The target was the fluoroacetyl-CoA-specific thioesterase-like domain-containing protein from Eubacteriales, and the binder was a 91-residue minibinder.

Target sequence: MLETGIRGEAKEVVSESNSAQAMKSGELKVYATPSMIALMEQAAYKSVAAELEEGKGTVGTLMNVSHISATPLGMEVTAKSELVEIDRKRLVFKVEAFDERGRIGEGTHERFMIDNEKFQEKANNK
Starting binder sequence: SELEFELAQAQNLLGVIDMLLDEIEEMPPGDDDRDQLLDDVEMLLRNLEAIRERNDPAAFEPEERLAREYRARFERLAREQREREARRAAR

Predicted structure:
């Protein structure tokens, strides 16, 4: 059942491939902001996937987060989400990210429920 | 980069708006659910406009054209809704 309070989690280890240098979001070998955002999205969208009807999914429509601490190569990062508001097709999540030393990011993320096949067809034919 | 992320968000917004507008066009004017979908479209258009305001307009030229087109569709459908509701209230 889709309801507020649903929580999600996703983890990865900082490596050269998800670093700012590799993602072209900076010159340093530290965890990239785009990588943190992607991990936050992964936590959120997977947390509700089983509660949706077959053939339905979500797409991200807002990401308003701060990345407040750098994380070096080799350290594990964890993104956490909580579904805090449901407004018909609109879902609002609180998102956070942590490394082994503490919180490295936080904010809000919104997703919209869509029909997967229909949305994909419109994207392909735009 | 941060621009690439913002562009991806704008593209998702445009896709959702297009789908909602199609759904709205299949609903009878004056339907309460149609009105709620129109509210969703307006909110998403505002989110898209906010992305545009914080970025270089030249980077968003294809998205800008679609945004204007979808804004026009929205305004037409919203006008149809208001006119039907006004007729219903007058009875």
């Amino acid at each position: 059942m889709l309801e507020t309070g649903i929580r999600g989690e996703a983890k990865e280890v900082v490596s050269e491939s998800n670093s700012a240098q590799a993602m072209k979001s900076g010159e340093l070998k530290v965890y990239a902001t785009p990588s943190m955002i992607a991990l936050m999205e992964q936590a959120a969208y997977k947390s509700v996937a089983a509660e949706l009807e077959e053939g339905k999914g979500t797409v991200g429509t807002l990401m308003n987060v701060s990345h407040i601490s750098a994380t070096p190569l080799g350290m594990e990062v964890t993104a956490k989400s909580e579904l805090v508001e449901i407004d018909r097709k609109r879902l609002v999540f609180k998102v956070e990210a942590f490394d082994e030393r503490g919180r490295i990011g936080e904010g809000t993320h919104e997703r919209f429920m869509i029909d997967n096949e229909k949305f994909q067809e419109k994207a392909n034919n735009k | 980069s941060e621009l690439e992320f913002e562009l991806a968000q704008a593209q998702n917004l445009l896709g959702v708006i297009d789908m909602l507008l199609d759904e709205i066009e299949e609903m009878p004017p004056g339907d309460d659910d149609r009105d709620q979908l129109l509210d969703d479209v307006e909110m998403l258009l505002r989110n898209l406009e906010a992305i545009r305001e914080r970025n270089d307009p030249a980077a968003f030229e294809p998205e800008e054209r679609l945004a204007r087109e979808y804004r026009a569709r929205f305004e037409r459908l919203a006008r149809e809704q208001r006119e039907r509701e006004a007729r219903r209230a007058a009875r």

Every structure and every effect on binding described here is a computed estimate, not a measurement, and would need to be confirmed by experiment.

The first variant carried one edit, Q36D, in the second helix of the binder. Q36D was predicted to render the binder neither more nor less potent at binding the target. In the starting design, Gln36 lay against Arg88, a loop residue of the target. Asp36 kept that contact, and its backbone was modelled in a hydrogen bond to Arg88. The new negative charge faced a positive one, yet no salt bridge appeared in the model, which may be why the swap brought no predicted gain. The starting design therefore remained the best design so far.

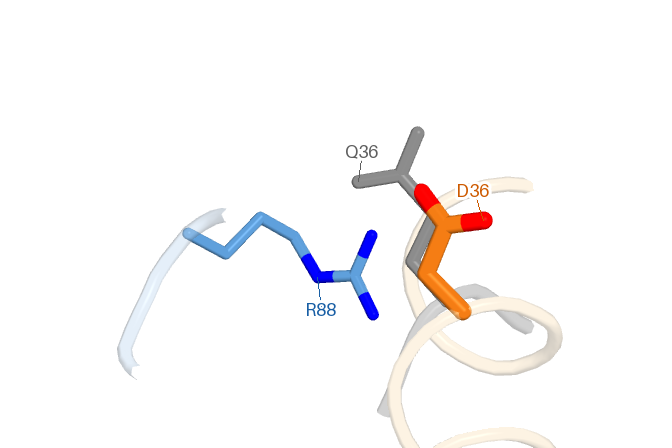
Close-up of Q36D, with the old side chain in gray, the new one in orange and target residue Arg88 in blue. Each close-up shows one of several predicted models, with close polar atoms joined by dashes; a bond that most other predictions lack is treated as absent in the text.

The second variant combined L13I, in the middle of the first helix, with D33A, near the start of the second. Introduced into the binder together, L13I and D33A gave a predicted affinity that was improved. Leu13 had rested against Thr61 on a strand of the target, and Ile13 did the same. Residue 33 had no lasting contact with the target either before or after its edit. Elsewhere, Met19 of the binder lost its contacts with Phe119 and Lys122 of the target. The listed contacts thus do not explain the gain, and the two edits were not separated. Both were carried forward in the new best design so far.

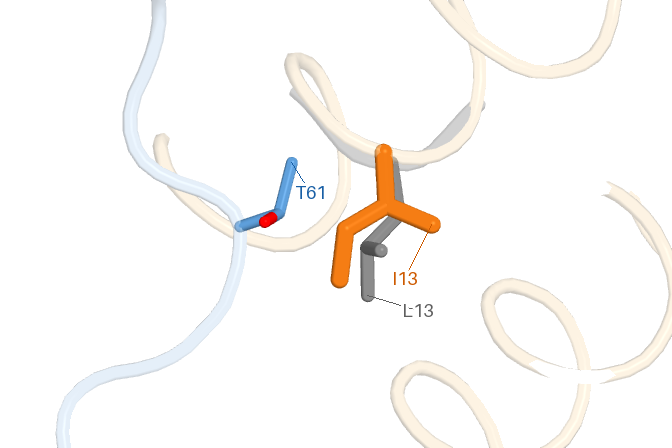
Close-up of L13I, with target residue Thr61 drawn.

The third variant tested E23L, toward the end of the first helix. E23L could be thought of as a downgrade to binding, by prediction. Glu23 had formed a salt bridge with Lys89 in a target loop, whereas Leu23 made no steady contact with the target at all. The likely reason is the loss of this charge pairing, since leucine has no charge to offer a lysine. The edit was dropped, and Glu23 stayed.

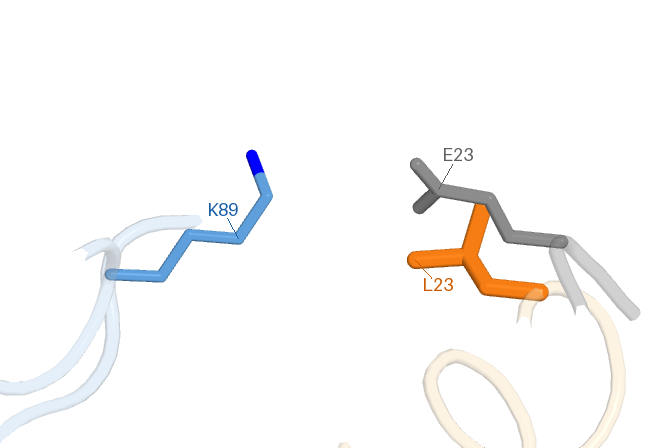
Close-up of E23L, with target residue Lys89 drawn.

The fourth variant joined M27L, in the loop between the helices, with Q36F in the second helix. The pair was predicted to render the binder neither more nor less potent at binding the target. Residue 27 had no steady partner on the target with either side chain. At position 36, both Gln and Phe lay against Arg88, and both kept a hydrogen bond from the binder's backbone to that residue. A backbone bond does not depend directly on the identity of the side chain, which may be part of why this position tolerated such a large change. Neither edit was kept.

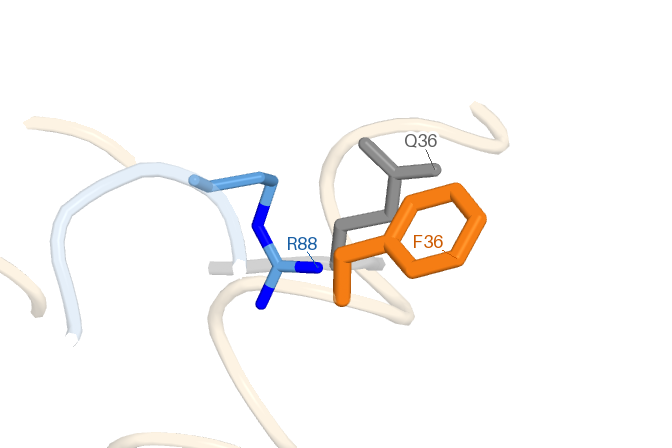
Close-up of Q36F, with target residue Arg88 drawn.

The fifth variant carried M19L, in the first helix. Introduced into the binder, M19L gave a predicted affinity that was conserved. Met19 had lain against Ile114, on a strand of the target. Leu19 instead touched Lys118, Phe119 and Lys122, all on a target helix. One set of largely hydrophobic contacts was exchanged for another, and the two probably came close to balancing. Met19 was retained in the best design so far.

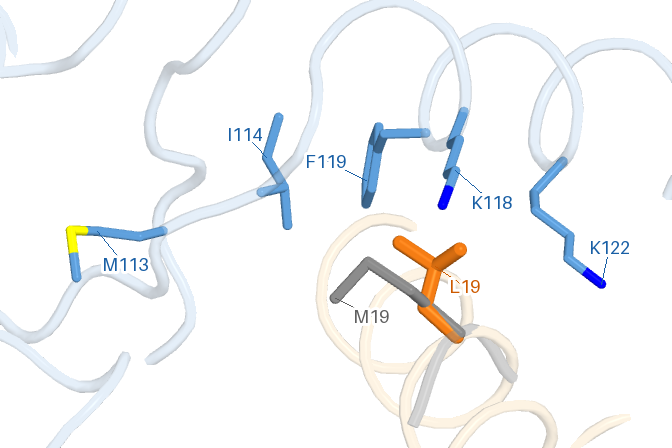
Close-up of M19L, with target residues Met113, Ile114, Lys118, Phe119 and Lys122 drawn.

The sixth variant paired N12M, in the first helix, with a return of Q36D. Together, N12M and Q36D could be thought of as a downgrade to binding, by prediction. The side chain of Asn12 had formed a hydrogen bond to the backbone of Gly60 while also touching Val59, both on a strand of the target. Met12 kept the contact with Val59 and added one with Phe119, but it lost the hydrogen bond. Asp36, for its part, now formed a salt bridge with Arg88. Because Q36D had been close to neutral when tried alone in the starting design, the loss more likely came from N12M: methionine cannot replace the polar bond that asparagine made. The best design so far was left unchanged.

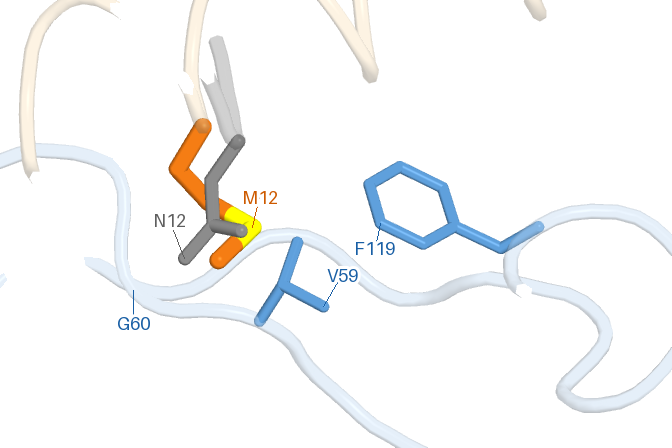
Close-up of N12M, with target residues Val59, Gly60 and Phe119 drawn.

The seventh variant combined F5Y, near the start of the first helix, with M43H in the second. F5Y and M43H were together predicted to render the binder more potent at binding the target. Tyr5 held the same two hydrophobic neighbors as Phe5, Ile37 and Met63 of the target. Met43 had rested against Arg90, and His43 kept that contact while adding a hydrogen bond to Glu110. Gln9 of the binder also gained side-chain hydrogen bonds to the backbone of Thr61 and Leu62, and Met19 exchanged Ile114 for Phe119. The new polar bond at position 43 is a plausible contributor, but the two edits were never tested apart. Both entered the new best design so far.

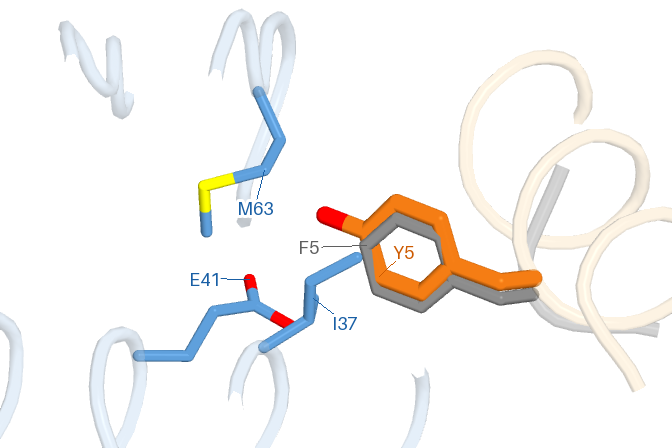
Close-up of F5Y, with target residues Ile37, Glu41 and Met63 drawn.

The eighth variant reversed two earlier changes, with Y5F and I13L. Introduced into the binder together, Y5F and I13L gave a predicted affinity that was compromised. Phe5 still lay against Ile37 and Met63, and Leu13 still touched Thr61. Val16 and Leu20 of the binder even gained contacts, with Phe119 and Phe112 respectively, while Gln9 lost its packing against Thr61. The direct contacts were almost unchanged and do not account for the result, nor can it be assigned to one edit. Tyr5 and Ile13 stayed in place.

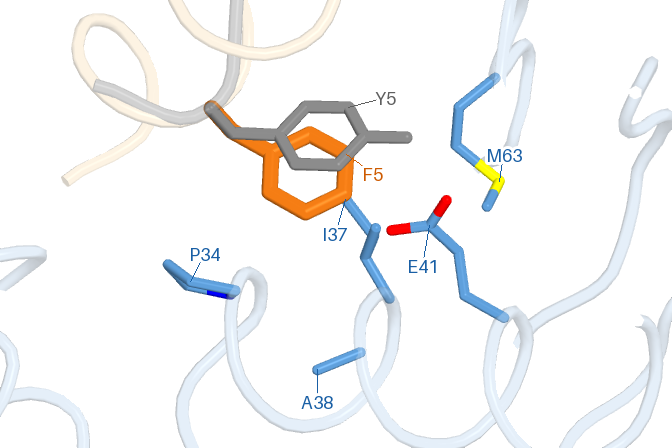
Close-up of Y5F, with target residues Pro34, Ile37, Ala38, Glu41 and Met63 drawn.

The ninth variant made two residues more polar, with I13T in the first helix and L44K in the second. Together, I13T and L44K could be thought of as a major downgrade to binding, by prediction. Ile13 had rested against Thr61, and Leu44 against both Thr61 and Phe112. With the edits in place, the model could not settle on a reliable position for either side chain, so no new contacts can be described. A likely reason is that a charged lysine suited the hydrophobic neighborhood of Phe112 poorly, although the share of each edit remained unknown. Neither was carried forward.

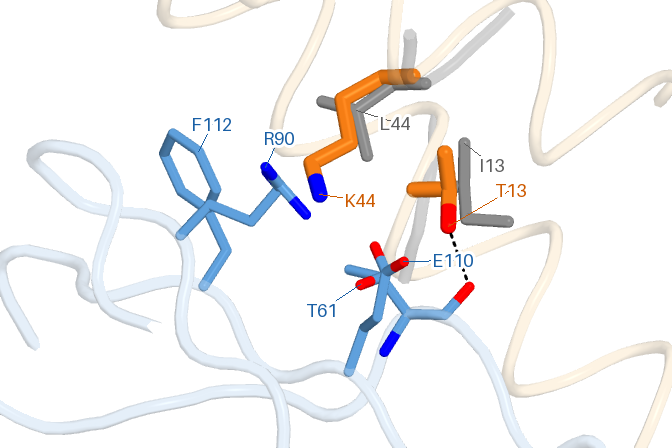
Close-up of L44K and I13T, with target residues Thr61, Arg90, Glu110 and Phe112 drawn.

The tenth variant held Q9M and D18E, both in the first helix. The pair was predicted to render the binder neither more nor less potent at binding the target. The side chain of Gln9 had made hydrogen bonds to the backbone of Thr61 and Leu62 while lying against both residues. Met9 gave up those bonds but covered Gly60, Thr61 and Leu62. Asp18 had formed a salt bridge with Lys122 on a target helix, whereas Glu18 only touched that lysine. Gains in hydrophobic contact may have offset the lost polar ones, but the two edits could not be judged separately. The best design so far stood.

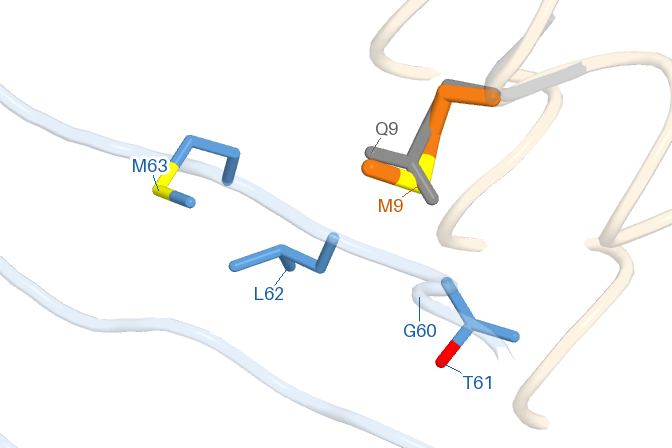
Close-up of Q9M, with target residues Gly60, Thr61, Leu62 and Met63 drawn.

The eleventh variant shortened two side chains of the first helix, with Q9N and V16A. Introduced into the binder together, Q9N and V16A gave a predicted affinity that was compromised. Asn9 lost the hydrogen bonds of Gln9 and made only glancing contact with the strand from Gly60 to Met63. Ala16 still reached Phe112, as Val16 had done. In the second helix, Asn47 also lost its hydrogen bond to the backbone of Thr61 and its contact with Leu62, while Leu20 gained one with Phe112. The smaller side chain at position 9 probably filled the space less well, though V16A may have added to the loss. Both edits were set aside.

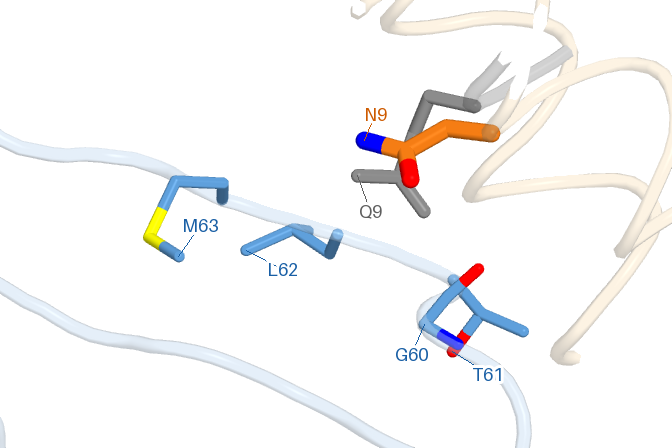
Close-up of Q9N, with target residues Gly60, Thr61, Leu62 and Met63 drawn.

The twelfth variant paired N12E in the first helix with N47H in the second. Together, N12E and N47H could be thought of as a major downgrade to binding, by prediction. Glu12 kept the side-chain hydrogen bond to the backbone of Gly60 but lost contact with Val59. Asn47 had bonded to the backbone of Thr61 and to Glu110 while touching Leu62; His47 kept the latter two interactions and lost the bond to Thr61. New contacts arose at Met19, Leu20 and Leu37 of the binder, but they did not rescue the prediction. The loss of established contacts at both positions fits the direction of the result, but hardly its size. Asn12 and Asn47 were retained.

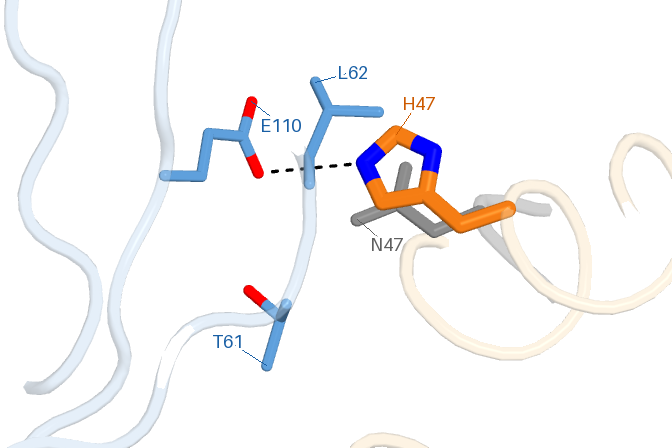
Close-up of N47H, with target residues Thr61, Leu62 and Glu110 drawn.

The thirteenth variant changed position 9 alone, with Q9L. Q9L was predicted to render the binder more potent at binding the target. Leu9 lost the hydrogen bonds of Gln9 to the backbone of Thr61 and Leu62, but it lay against Gly60, Thr61 and Leu62. As this was a single edit, the predicted gain belonged to it. Hydrophobic contact here probably outweighed the lost polar bonds. Met9 had shown the same contacts without a gain, but it had been tested alongside D18E, so the two side chains could not be compared cleanly. Leu9 joined the best design so far.

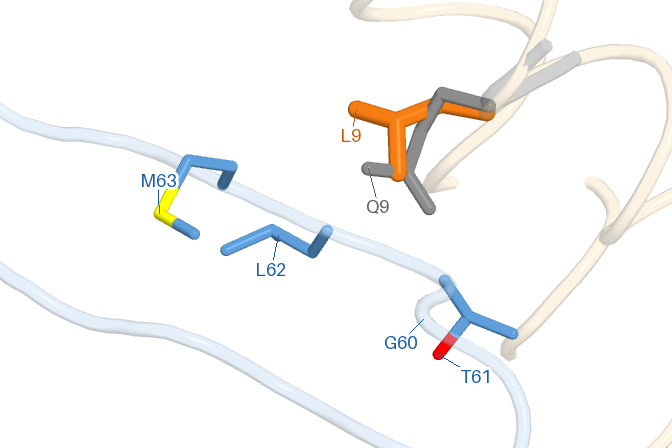
Close-up of Q9L, with target residues Gly60, Thr61, Leu62 and Met63 drawn.

The fourteenth variant carried E49D, in the second helix. Introduced into the binder, E49D gave a predicted affinity that was conserved. Neither Glu49 nor Asp49 had a steady contact with the target, and the edit preserved the negative charge, so little change would be expected. Glu49 was kept.

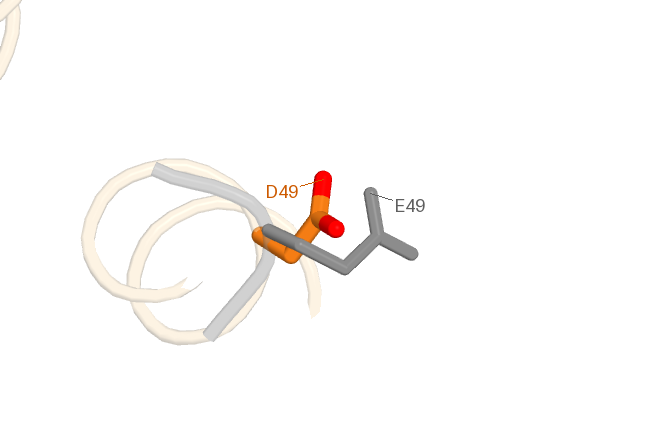
Close-up of E49D, with no target residue close enough to be drawn.

The fifteenth variant combined E23D in the first helix with R54K in the second. Together, E23D and R54K could be thought of as a neutral edit for binding, by prediction. Glu23 had paired with Lys89, while the shorter Asp23 formed its salt bridge with Lys118 instead. Residue 54 only brushed Met63 of the target, as either arginine or lysine. One charge pair replaced another, which probably explains the even result and contrasts with the predicted loss when Leu23 removed the charge. The best design so far was not altered.

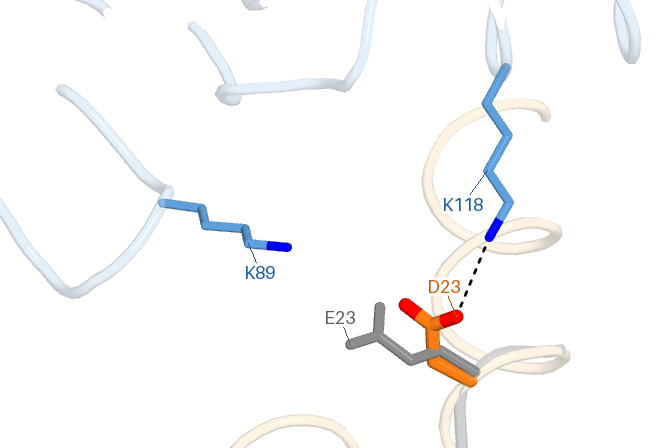
Close-up of E23D, with target residues Lys89 and Lys118 drawn.

The sixteenth variant brought back Y5F, this time with I13E. The pair was predicted to render the binder less potent at binding the target. Tyr5 had by now formed a hydrogen bond to Glu41 while lying against Ile37, Glu41 and Met63. Phe5 kept only Ile37 and Met63. Glu13 still touched Thr61, but Leu9 lost its contact with Gly60. Phenylalanine lacks the hydroxyl group needed for the bond to Glu41, and glutamate put a charge where a hydrophobic side chain had been; either could have contributed. Both edits were rejected.

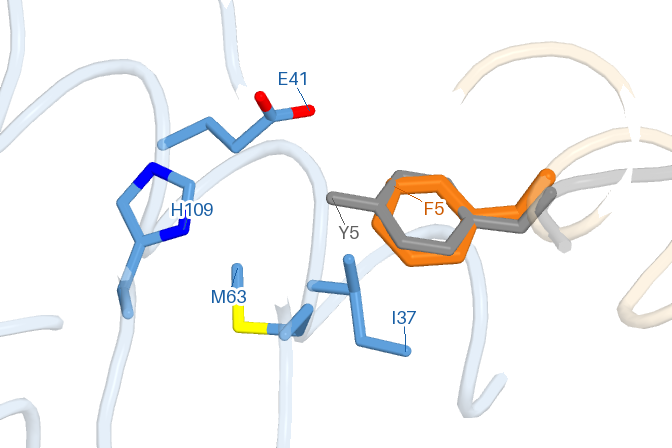
Close-up of Y5F, with target residues Ile37, Glu41, Met63 and His109 drawn.

The seventeenth variant combined E2L and Y5V, at the start of the first helix. Introduced into the binder together, E2L and Y5V gave a predicted affinity that was improved. Glu2 had only grazed Thr33, whereas Leu2 lay against Thr33 and Pro34 of the target. Val5 lost the hydrogen bond to Glu41 and the contact with Met63, but kept Ile37 and gained Pro34. The backbone of Ser1 also formed a hydrogen bond with that of Met23 on the target. The added hydrophobic contact around Pro34 probably helped, although the separate effects of the two edits were not resolved. Both were carried forward.

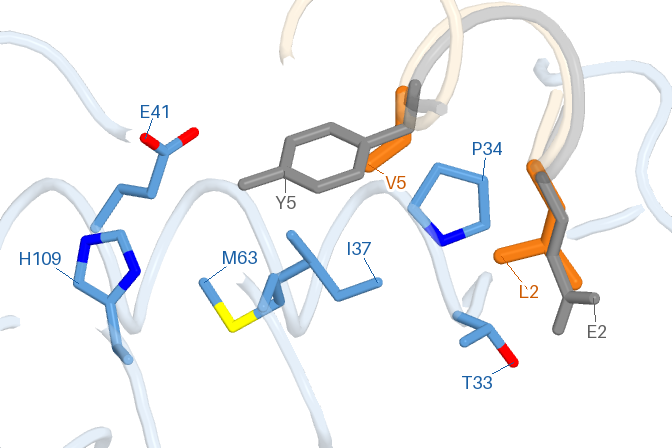
Close-up of Y5V and E2L, with target residues Thr33, Pro34, Ile37, Glu41, Met63 and His109 drawn.

This last variant was the best design overall, and its predicted binding was far better than that of the starting design. It combined E2L, Y5V, Q9L, L13I, D33A and M43H.

Final binder sequence: SLLEVELALAQNILGVIDMLLDEIEEMPPGDDARDQLLDDVEHLLRNLEAIRERNDPAAFEPEERLAREYRARFERLAREQREREARRAAR

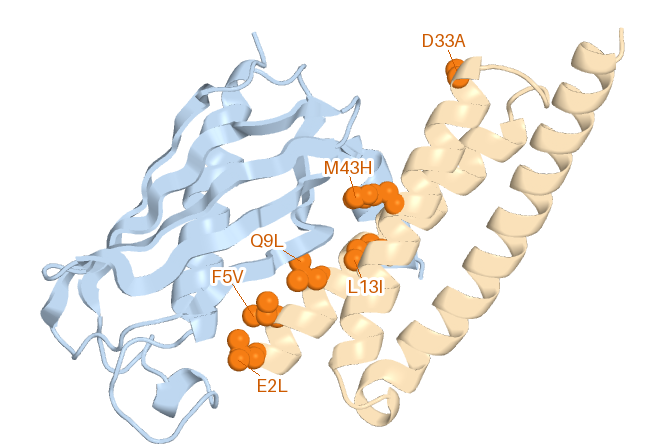
The whole final complex, with the target in pale blue, the binder in pale orange and the side chains that differ from the start as orange spheres.

Taken together, the predictions favored a binder whose first helix set hydrophobic side chains against the target. The clearest case was position 9, where leucine alone brought a predicted gain over Gly60, Thr61 and Leu62. Leucine at position 2 and valine at position 5 were favored as a pair near Thr33, Pro34 and Ile37. At position 13, isoleucine was favored over leucine, threonine and glutamate, though always alongside other edits. Leucine at position 44, against Thr61 and Phe112, also appeared worth keeping, and lysine there was best avoided.

Polar groups were favored where they had a definite partner. Asparagine at position 12 suited Gly60 and Val59, and both replacements came with predicted losses. Asparagine at position 47 and histidine at position 43 each bonded to Glu110, but their individual value was not isolated. Near the target's lysines, an acidic residue was favored at position 23, where leucine was predicted to weaken binding; Asp18 and Asp22 offered similar pairing with Lys122. Positions 19 and 36 tolerated the changes tried, and position 49 had little influence. The main things to avoid were uncharged side chains at position 23, the loss of the polar group at position 12, and, more tentatively, charged ones at positions 13 and 44.